Recognition of a bacterial WGR domain-containing protein by a nanobody

A surface that mixes aromatic rings, strand backbone and charged helical side chains asks a binder to cover nonpolar groups while finding partners for the polar ones among them. This site on a bacterial WGR domain-containing protein posed that problem to a series of nanobody variants. All structures and outcomes here reflect a computer model's assessment of the interface, and none was measured.

Target: MAKRRRYLTARLPDGYVKTIGPTASPFTHYWRIVATLANGKTEVFWGHTATLAEAKRKRLALDDAARQRGWRDHRFEIVALEASDTPPE

Starting nanobody: EVQLLESGGGEVQPGGSLRLSCAASGFTVVSSSTHWYRQAPGKQREWVSTIGFDGVAYYAESVKGRFTISRDNAKNTLYLQMSSLRAEDTAVYYCARDGMYDEDVLVWGQGTLVTVKP

Backbone model:
């Protein structure tokens, strides 16, 4: 359980870095969806989950959501959050 | 347009109860993780509770057993039931949702003030 306040950092393979905190929240994973919608516009959605299993359930639901909304393309990424006691630069 | 509108704050005696609401528009609360945060005067905003898109709820240790997060899918509304309120719970309470468009911060409502009188 995340009792201590700390910084939580997502580092994606493309070099993107996002940090939240200091927080006592129980988040362990960051997810991001990059989608081309039916109208051709690219949208990015992101968030945090308390477990990897929750992030994977979101991934598993993605194909149904994309079909229902008519998305032309989509990519889903999950990375583990890195905890730190010190603020990032 | 995405909007979050908190309501239900007010003044209450110690030991009292309040139910906060967060009406969402522009997105469905079922499809997003949604959160409650609070900010007391002179302090940083702190995480209070989260309900994941799968419905599992999490709480900060300071509120566990006293607060309950829930949602109503038909009304597209997030709730925070607060009981056994203490002076330390005095704060502006905010609801928030997961981000969109690589936003640096969560999307926030304007907040609702809860004051627990001594």
């Amino acid at each position: 359980m995340a009792k201590r306040r700390r910084y939580l950092t997502a580092r994606l393979p493309d070099g993107y870095v996002k940090t939240i905190g200091p927080t006592a929240s129980p988040f362990t994973h960051y997810w991001r969806i990059v989608a081309t919608l039916a109208n051709g516009k690219t949208e990015v959605f992101w968030g945090h989950t308390a477990t990897l299993a929750e992030a994977k359930r979101k991934r598993l639901a993605l194909d149904d959501a994309a079909r229902q909304r008519g998305w032309r393309d989509h990519r889903f990424e999950i990375v583990a959050l890195e905890a730190s006691d010190t603020p990032p630069e | 347009e995405v909007q979050l509108l908190e309501s239900g704050g007010g003044e209450v005696q110690p030991g009292g109860s309040l139910r906060l609401s967060c009406a969402a528009s522009g997105f469905t609360v079922v499809s997003s993780s949604t959160h409650w945060y609070r900010q007391a005067p002179g302090k940083q905003r702190e995480w209070v509770s989260t309900i994941g898109f799968d419905g599992v709820a999490y709480y900060a240790e300071s509120v566990k057993g006293r607060f309950t997060i829930s949602r109503d899918n038909a009304k597209n509304t997030l709730y925070l039931q607060m009981s056994s309120l203490r002076a330390e719970d005095t704060a502006v309470y905010y609801c928030a949702r997961d981000g969109m468009y690589d936003e640096d911060v969560l999307v926030w409502g304007q907040g609702t003030l809860v004051t627990v009188k001594p």

Numbering runs sequentially along each chain, without an antibody scheme. Initially, the binder's CDR3 loop paired with the backbone of target Val44 and Trp46, while CDR2 lay against the helix bearing target Glu54, Arg57 and Lys58. Each round altered the template, meaning the best design so far, and was compared with it.

1. T50L/E103Q was predicted to bind worse. Binder Thr50 had grazed target Phe27, and binder Glu103 had made a backbone hydrogen bond with target Lys18. The variant could not be placed reliably, so its contacts offered no explanation.

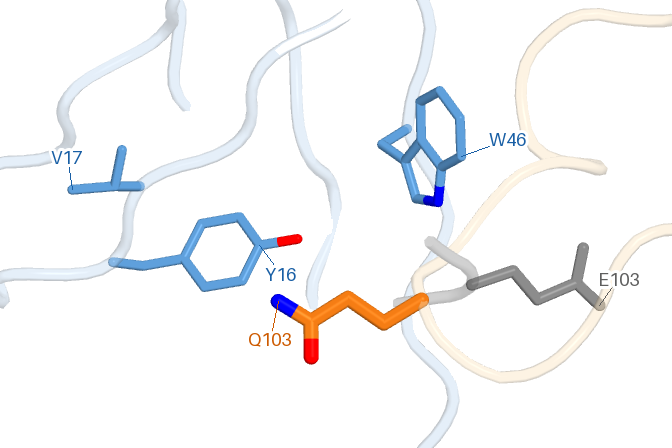
E103Q near target Tyr16, Val17 and Trp46, with the old side chain gray, the new one orange and target residues blue. Here and below, any dashes link polar atoms that lie close in one sampled model; the discussion ignores those that don't recur across predictions.

2. T50Y raised predicted affinity greatly and entered the template. Where threonine had scarcely reached the target, this CDR2 tyrosine lay against target Phe27 and Glu54 and hydrogen-bonded to Glu54 and the His48 backbone. A large ring with a polar tip apparently suited this mixed surface. Binder Asp98 also gained a salt bridge to target Lys58, while binder Asp54 lost one to target Arg57.

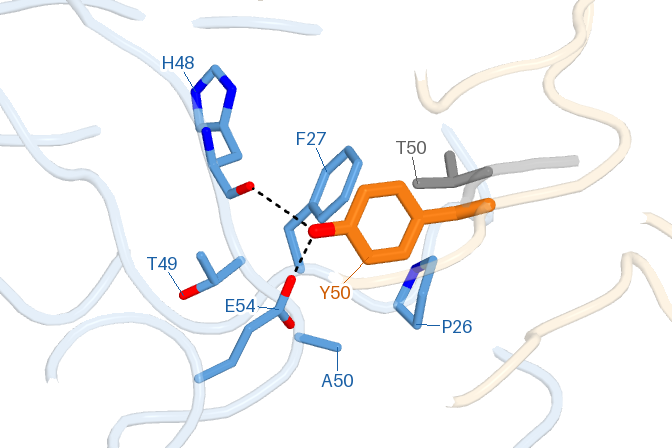
T50Y among target Phe27, His48 and Glu54.

3. With V105F, predicted affinity was far lower. Both residues at this CDR3 position only brushed target Lys18 and Trp46. The salt bridge from binder Asp98 to target Lys58 disappeared, as did contact between binder Val30 and target Phe45, suggesting that the added bulk disturbed the fit elsewhere.

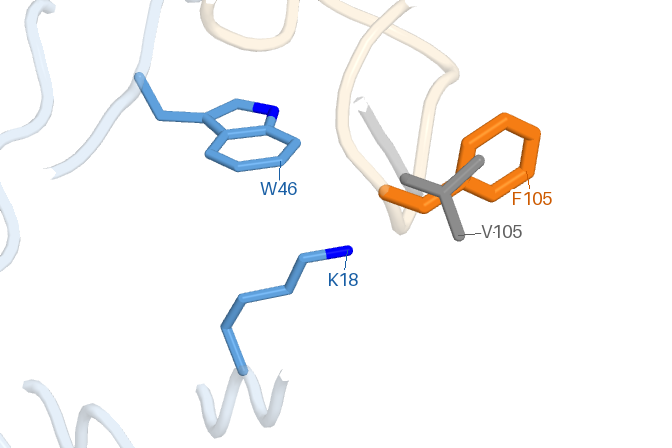
V105F beside target Lys18 and Trp46.

4. V29E/L106Y was predicted to bind better, and both changes were kept. In CDR1, Glu29 firmed up valine's marginal contact with target Ala65 and formed a salt bridge with target Arg69. In CDR3, where leucine had skimmed target Trp46, Tyr106 rested against Trp46 and His48 and hydrogen-bonded to the latter. Charge pairing, aromatic packing or both could have contributed.

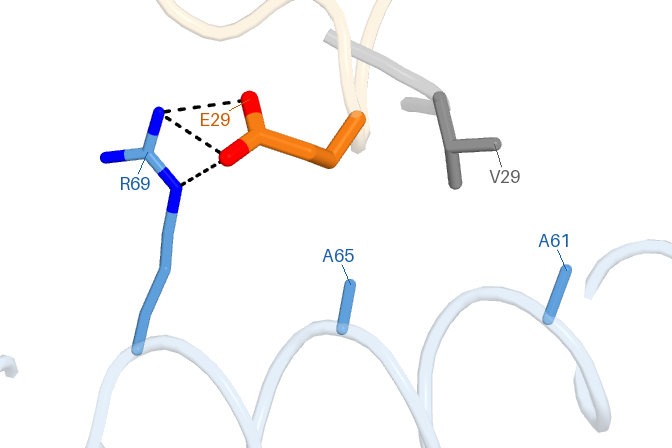
V29E near target Ala61, Ala65 and Arg69.

5. Y58D lowered predicted affinity sharply. The CDR2 tyrosine had covered target Pro26 and Ala50, whereas aspartate reached only the proline. A short, charged side chain was probably a poor match for these nonpolar loop residues. Binder Tyr50 also lost its hydrogen bond to target His48.

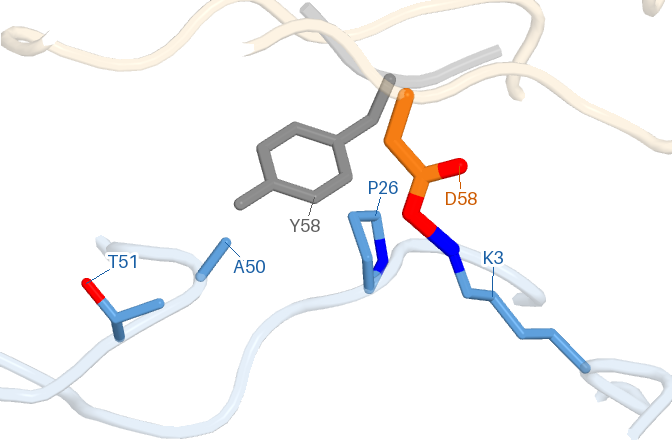
Y58D beside target Pro26 and Ala50.

6. The D98M/D102I variant was predicted to bind worse. In CDR3, Met98 preserved contact with target Trp31 but could not replace the salt bridge to Lys58. Ile102 found no lasting partner where aspartate had bonded to target Tyr16 and Arg32. Either lost carboxylate could have accounted for the decline.

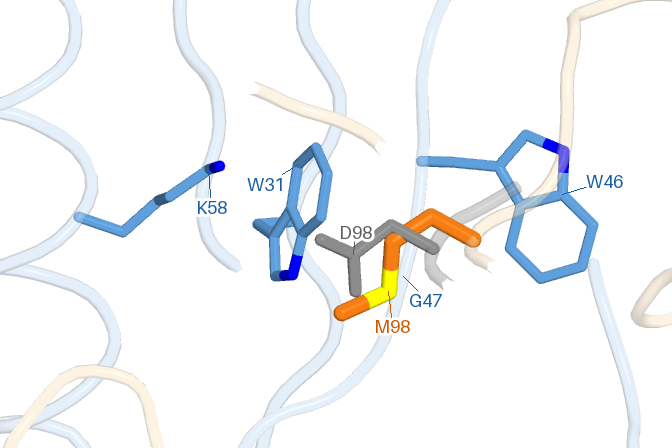
D98M among target Trp31, Trp46, Gly47 and Lys58.

7. Y101F left predicted affinity essentially unchanged and was not adopted. The CDR3 ring's packing shifted from target Glu43 to Val44, while the main-chain hydrogen bond with Val44 persisted. The hydroxyl therefore seemed dispensable.

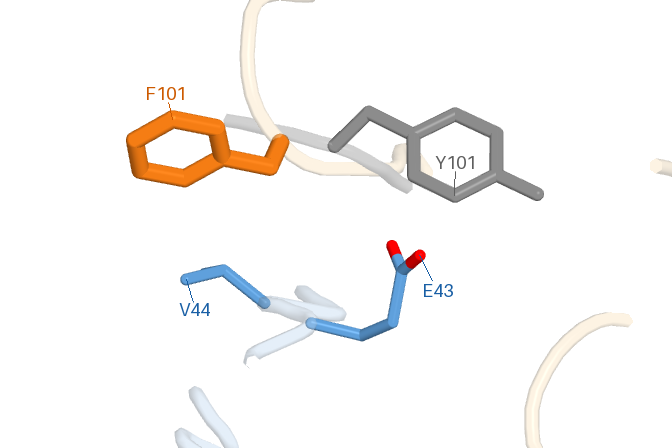
Y101F beside target Glu43 and Val44.

8. F53K was predicted to bind far worse. The CDR2 phenylalanine had spread across target Glu54, Arg57, Lys58 and Ala61, but lysine retained only the backbone hydrogen bond to Glu54. The hydrocarbon stems of charged residues can support a ring, and lysine presumably forfeited that packing while bringing positive charge near two basic residues.

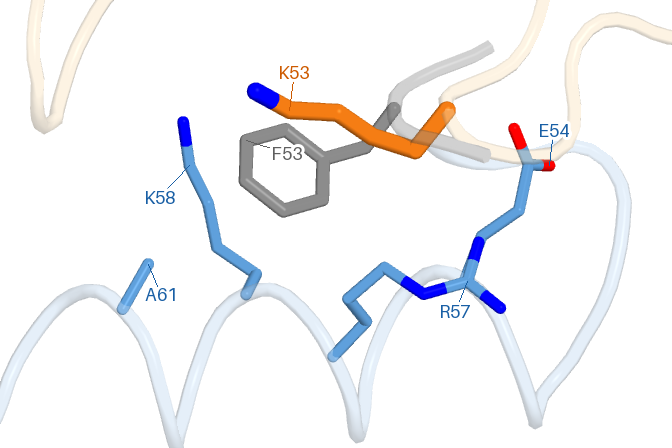
F53K against target Glu54, Arg57, Lys58 and Ala61.

9. For E29F/Y50T, predicted affinity was lower. Binder Phe29 exchanged the salt bridge for packing against target Leu62, Arg69 and Trp71 and a backbone hydrogen bond to Arg69. Binder Thr50 still met target Phe27 but lacked both of tyrosine's hydrogen bonds. The new contacts apparently failed to repay the combined losses.

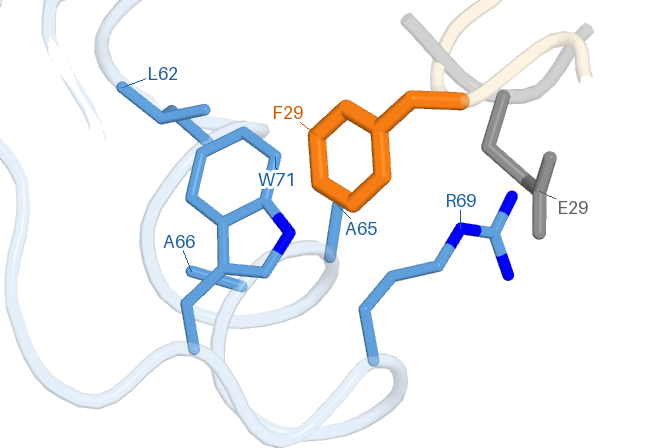
E29F near target Leu62, Arg69 and Trp71.

10. D104N/V105E gave higher predicted affinity and became the template. Local CDR3 contacts did not explain why: Asn104 kept the backbone hydrogen bond to target Lys18, and Glu105, like valine, hardly met Lys18 or Trp46. Nearby, binder Asp102 gained a backbone hydrogen bond to target Trp46, and binder Glu103 gained packing and a hydrogen bond with target Tyr16. The loop may have settled more favorably, through either change or both.

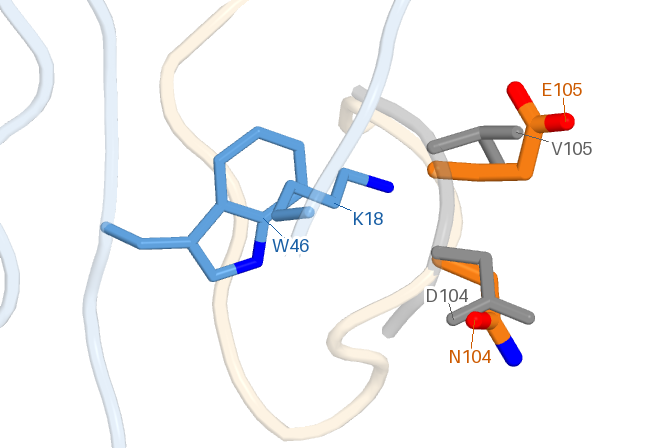
D104N/V105E beside target Lys18 and Trp46.

11. Y50T/E105V was predicted to bind much worse. Binder Thr50 kept contact with target Phe27 but lost His48 and Glu54, while binder position 105 remained peripheral. Round 2 suggested that losing the tyrosine mattered, although its share was not isolated here.

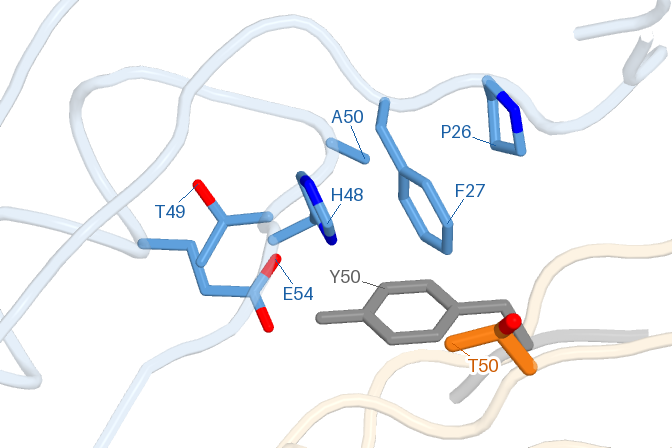
Y50T among target Phe27, His48 and Glu54.

12. G99I reduced predicted affinity. The CDR3 isoleucine gained packing against target Trp31 and Phe45, but glycine's main-chain hydrogen bond with target Trp46 was lost, along with the bond from binder Tyr50 to target His48. Close backbone approach seemed worth more than added nonpolar contact.

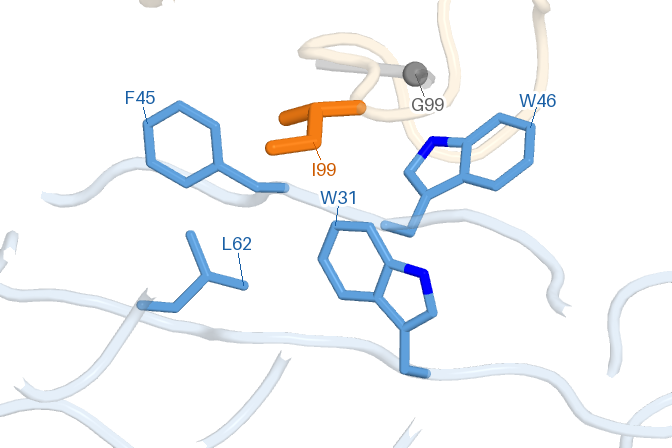
G99I near target Trp31, Phe45 and Trp46, with the old binder laid onto the new pose.

13. With G99E, the nanobody was predicted to bind far worse. Glutamate also gave up the main-chain bond and only skirted target Val44, Phe45 and Trp46. It probably obstructed the strand pairing without offering isoleucine's compensating packing.

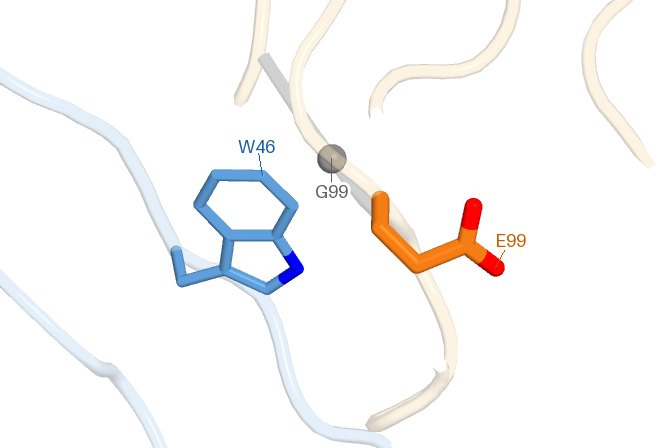
G99E beside target Trp46.

14. Y50G/E105L had much lower predicted affinity. Glycine removed the ring and hydroxyl that had engaged target Phe27, His48 and Glu54, while leucine replaced a glutamate at the interface's edge. No dependable arrangement of the complex emerged, leaving the new contacts unknown.

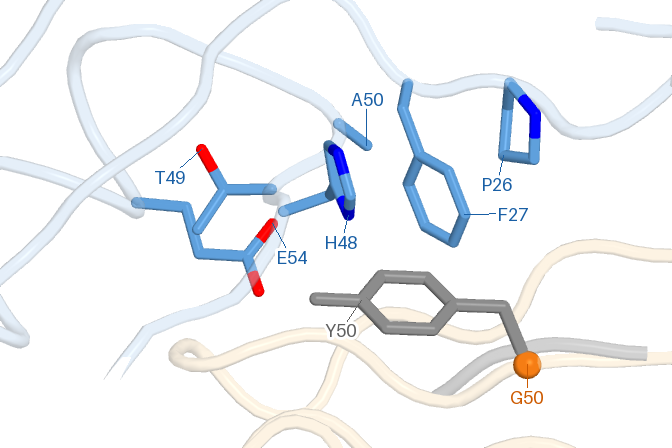
Y50G near target Phe27, His48 and Glu54, with the variant laid onto the earlier design's pose.

15. F53Y/N104Q was predicted to bind about as well as the template, which was retained. Binder Tyr53 kept contact with target Glu54 and Lys58, trading Arg57 and Ala61 for Thr49. Binder Gln104 maintained the backbone hydrogen bond to target Lys18. Conserving both ring and amide appeared sufficient.

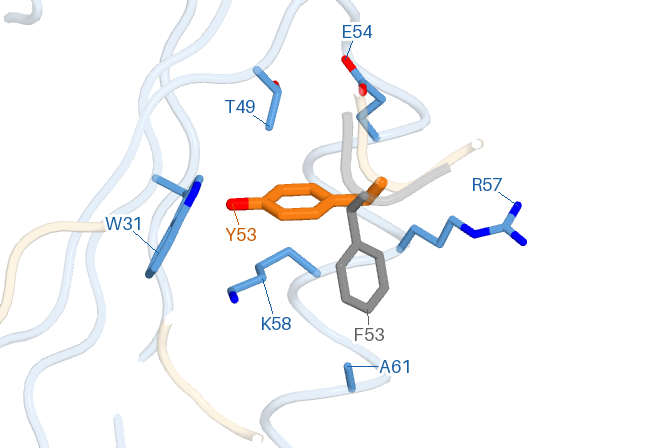
F53Y among target Thr49, Glu54, Arg57 and Lys58.

16. Y58T brought a steep fall in predicted affinity. The binder's tyrosine had spanned target Met1, Pro26 and Ala50, but threonine touched only Pro26. Since neutral threonine shared aspartate's shortcoming from round 5, the missing ring was a likelier cause than charge alone.

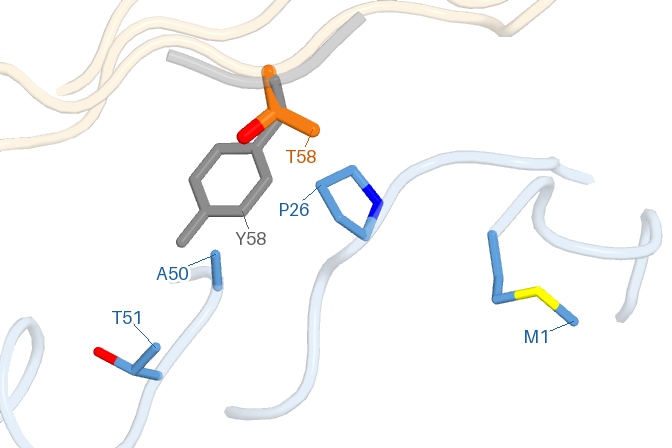
Y58T near target Met1, Pro26 and Ala50.

The best design was the template from round 10, carrying V29E/T50Y/D104N/V105E/L106Y. It was predicted to bind far better than the starting nanobody, with a confidently modelled interface.

Final nanobody: EVQLLESGGGEVQPGGSLRLSCAASGFTEVSSSTHWYRQAPGKQREWVSYIGFDGVAYYAESVKGRFTISRDNAKNTLYLQMSSLRAEDTAVYYCARDGMYDENEYVWGQGTLVTVKP

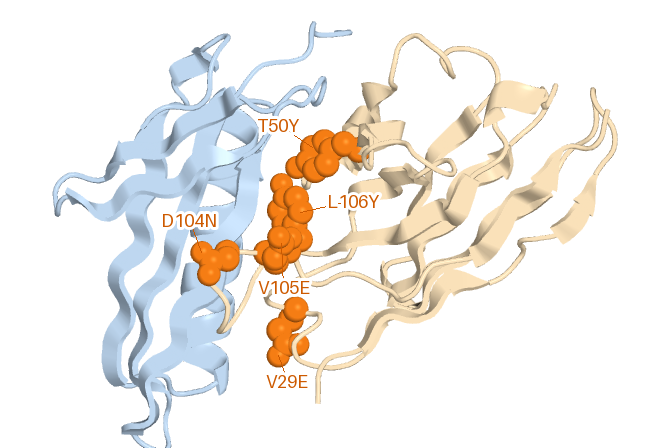
The final complex, with the target pale blue, the binder pale orange and side chains that differ from the start as orange spheres.

For this target, the predictions favored three aromatic residues in the binder's CDR2. Tyr50 combined packing with hydrogen bonds to target His48 and Glu54, phenylalanine or tyrosine at position 53 covered the target helix, and Tyr58 reached across target Pro26 and Ala50. In CDR3, they favored Gly99 for backbone pairing with the target strand and accepted either tyrosine or phenylalanine at position 101.

Support for other preferences came only from paired changes: acids at binder positions 29 and 98 facing target Arg69 and Lys58, binder Tyr106 against target Trp46 and His48, and a polar, largely acidic stretch at binder positions 102 to 105. The predictions argued against small residues at binder positions 50 and 58, lysine at 53, phenylalanine at 105, and side chains at 99 that cost the backbone hydrogen bond.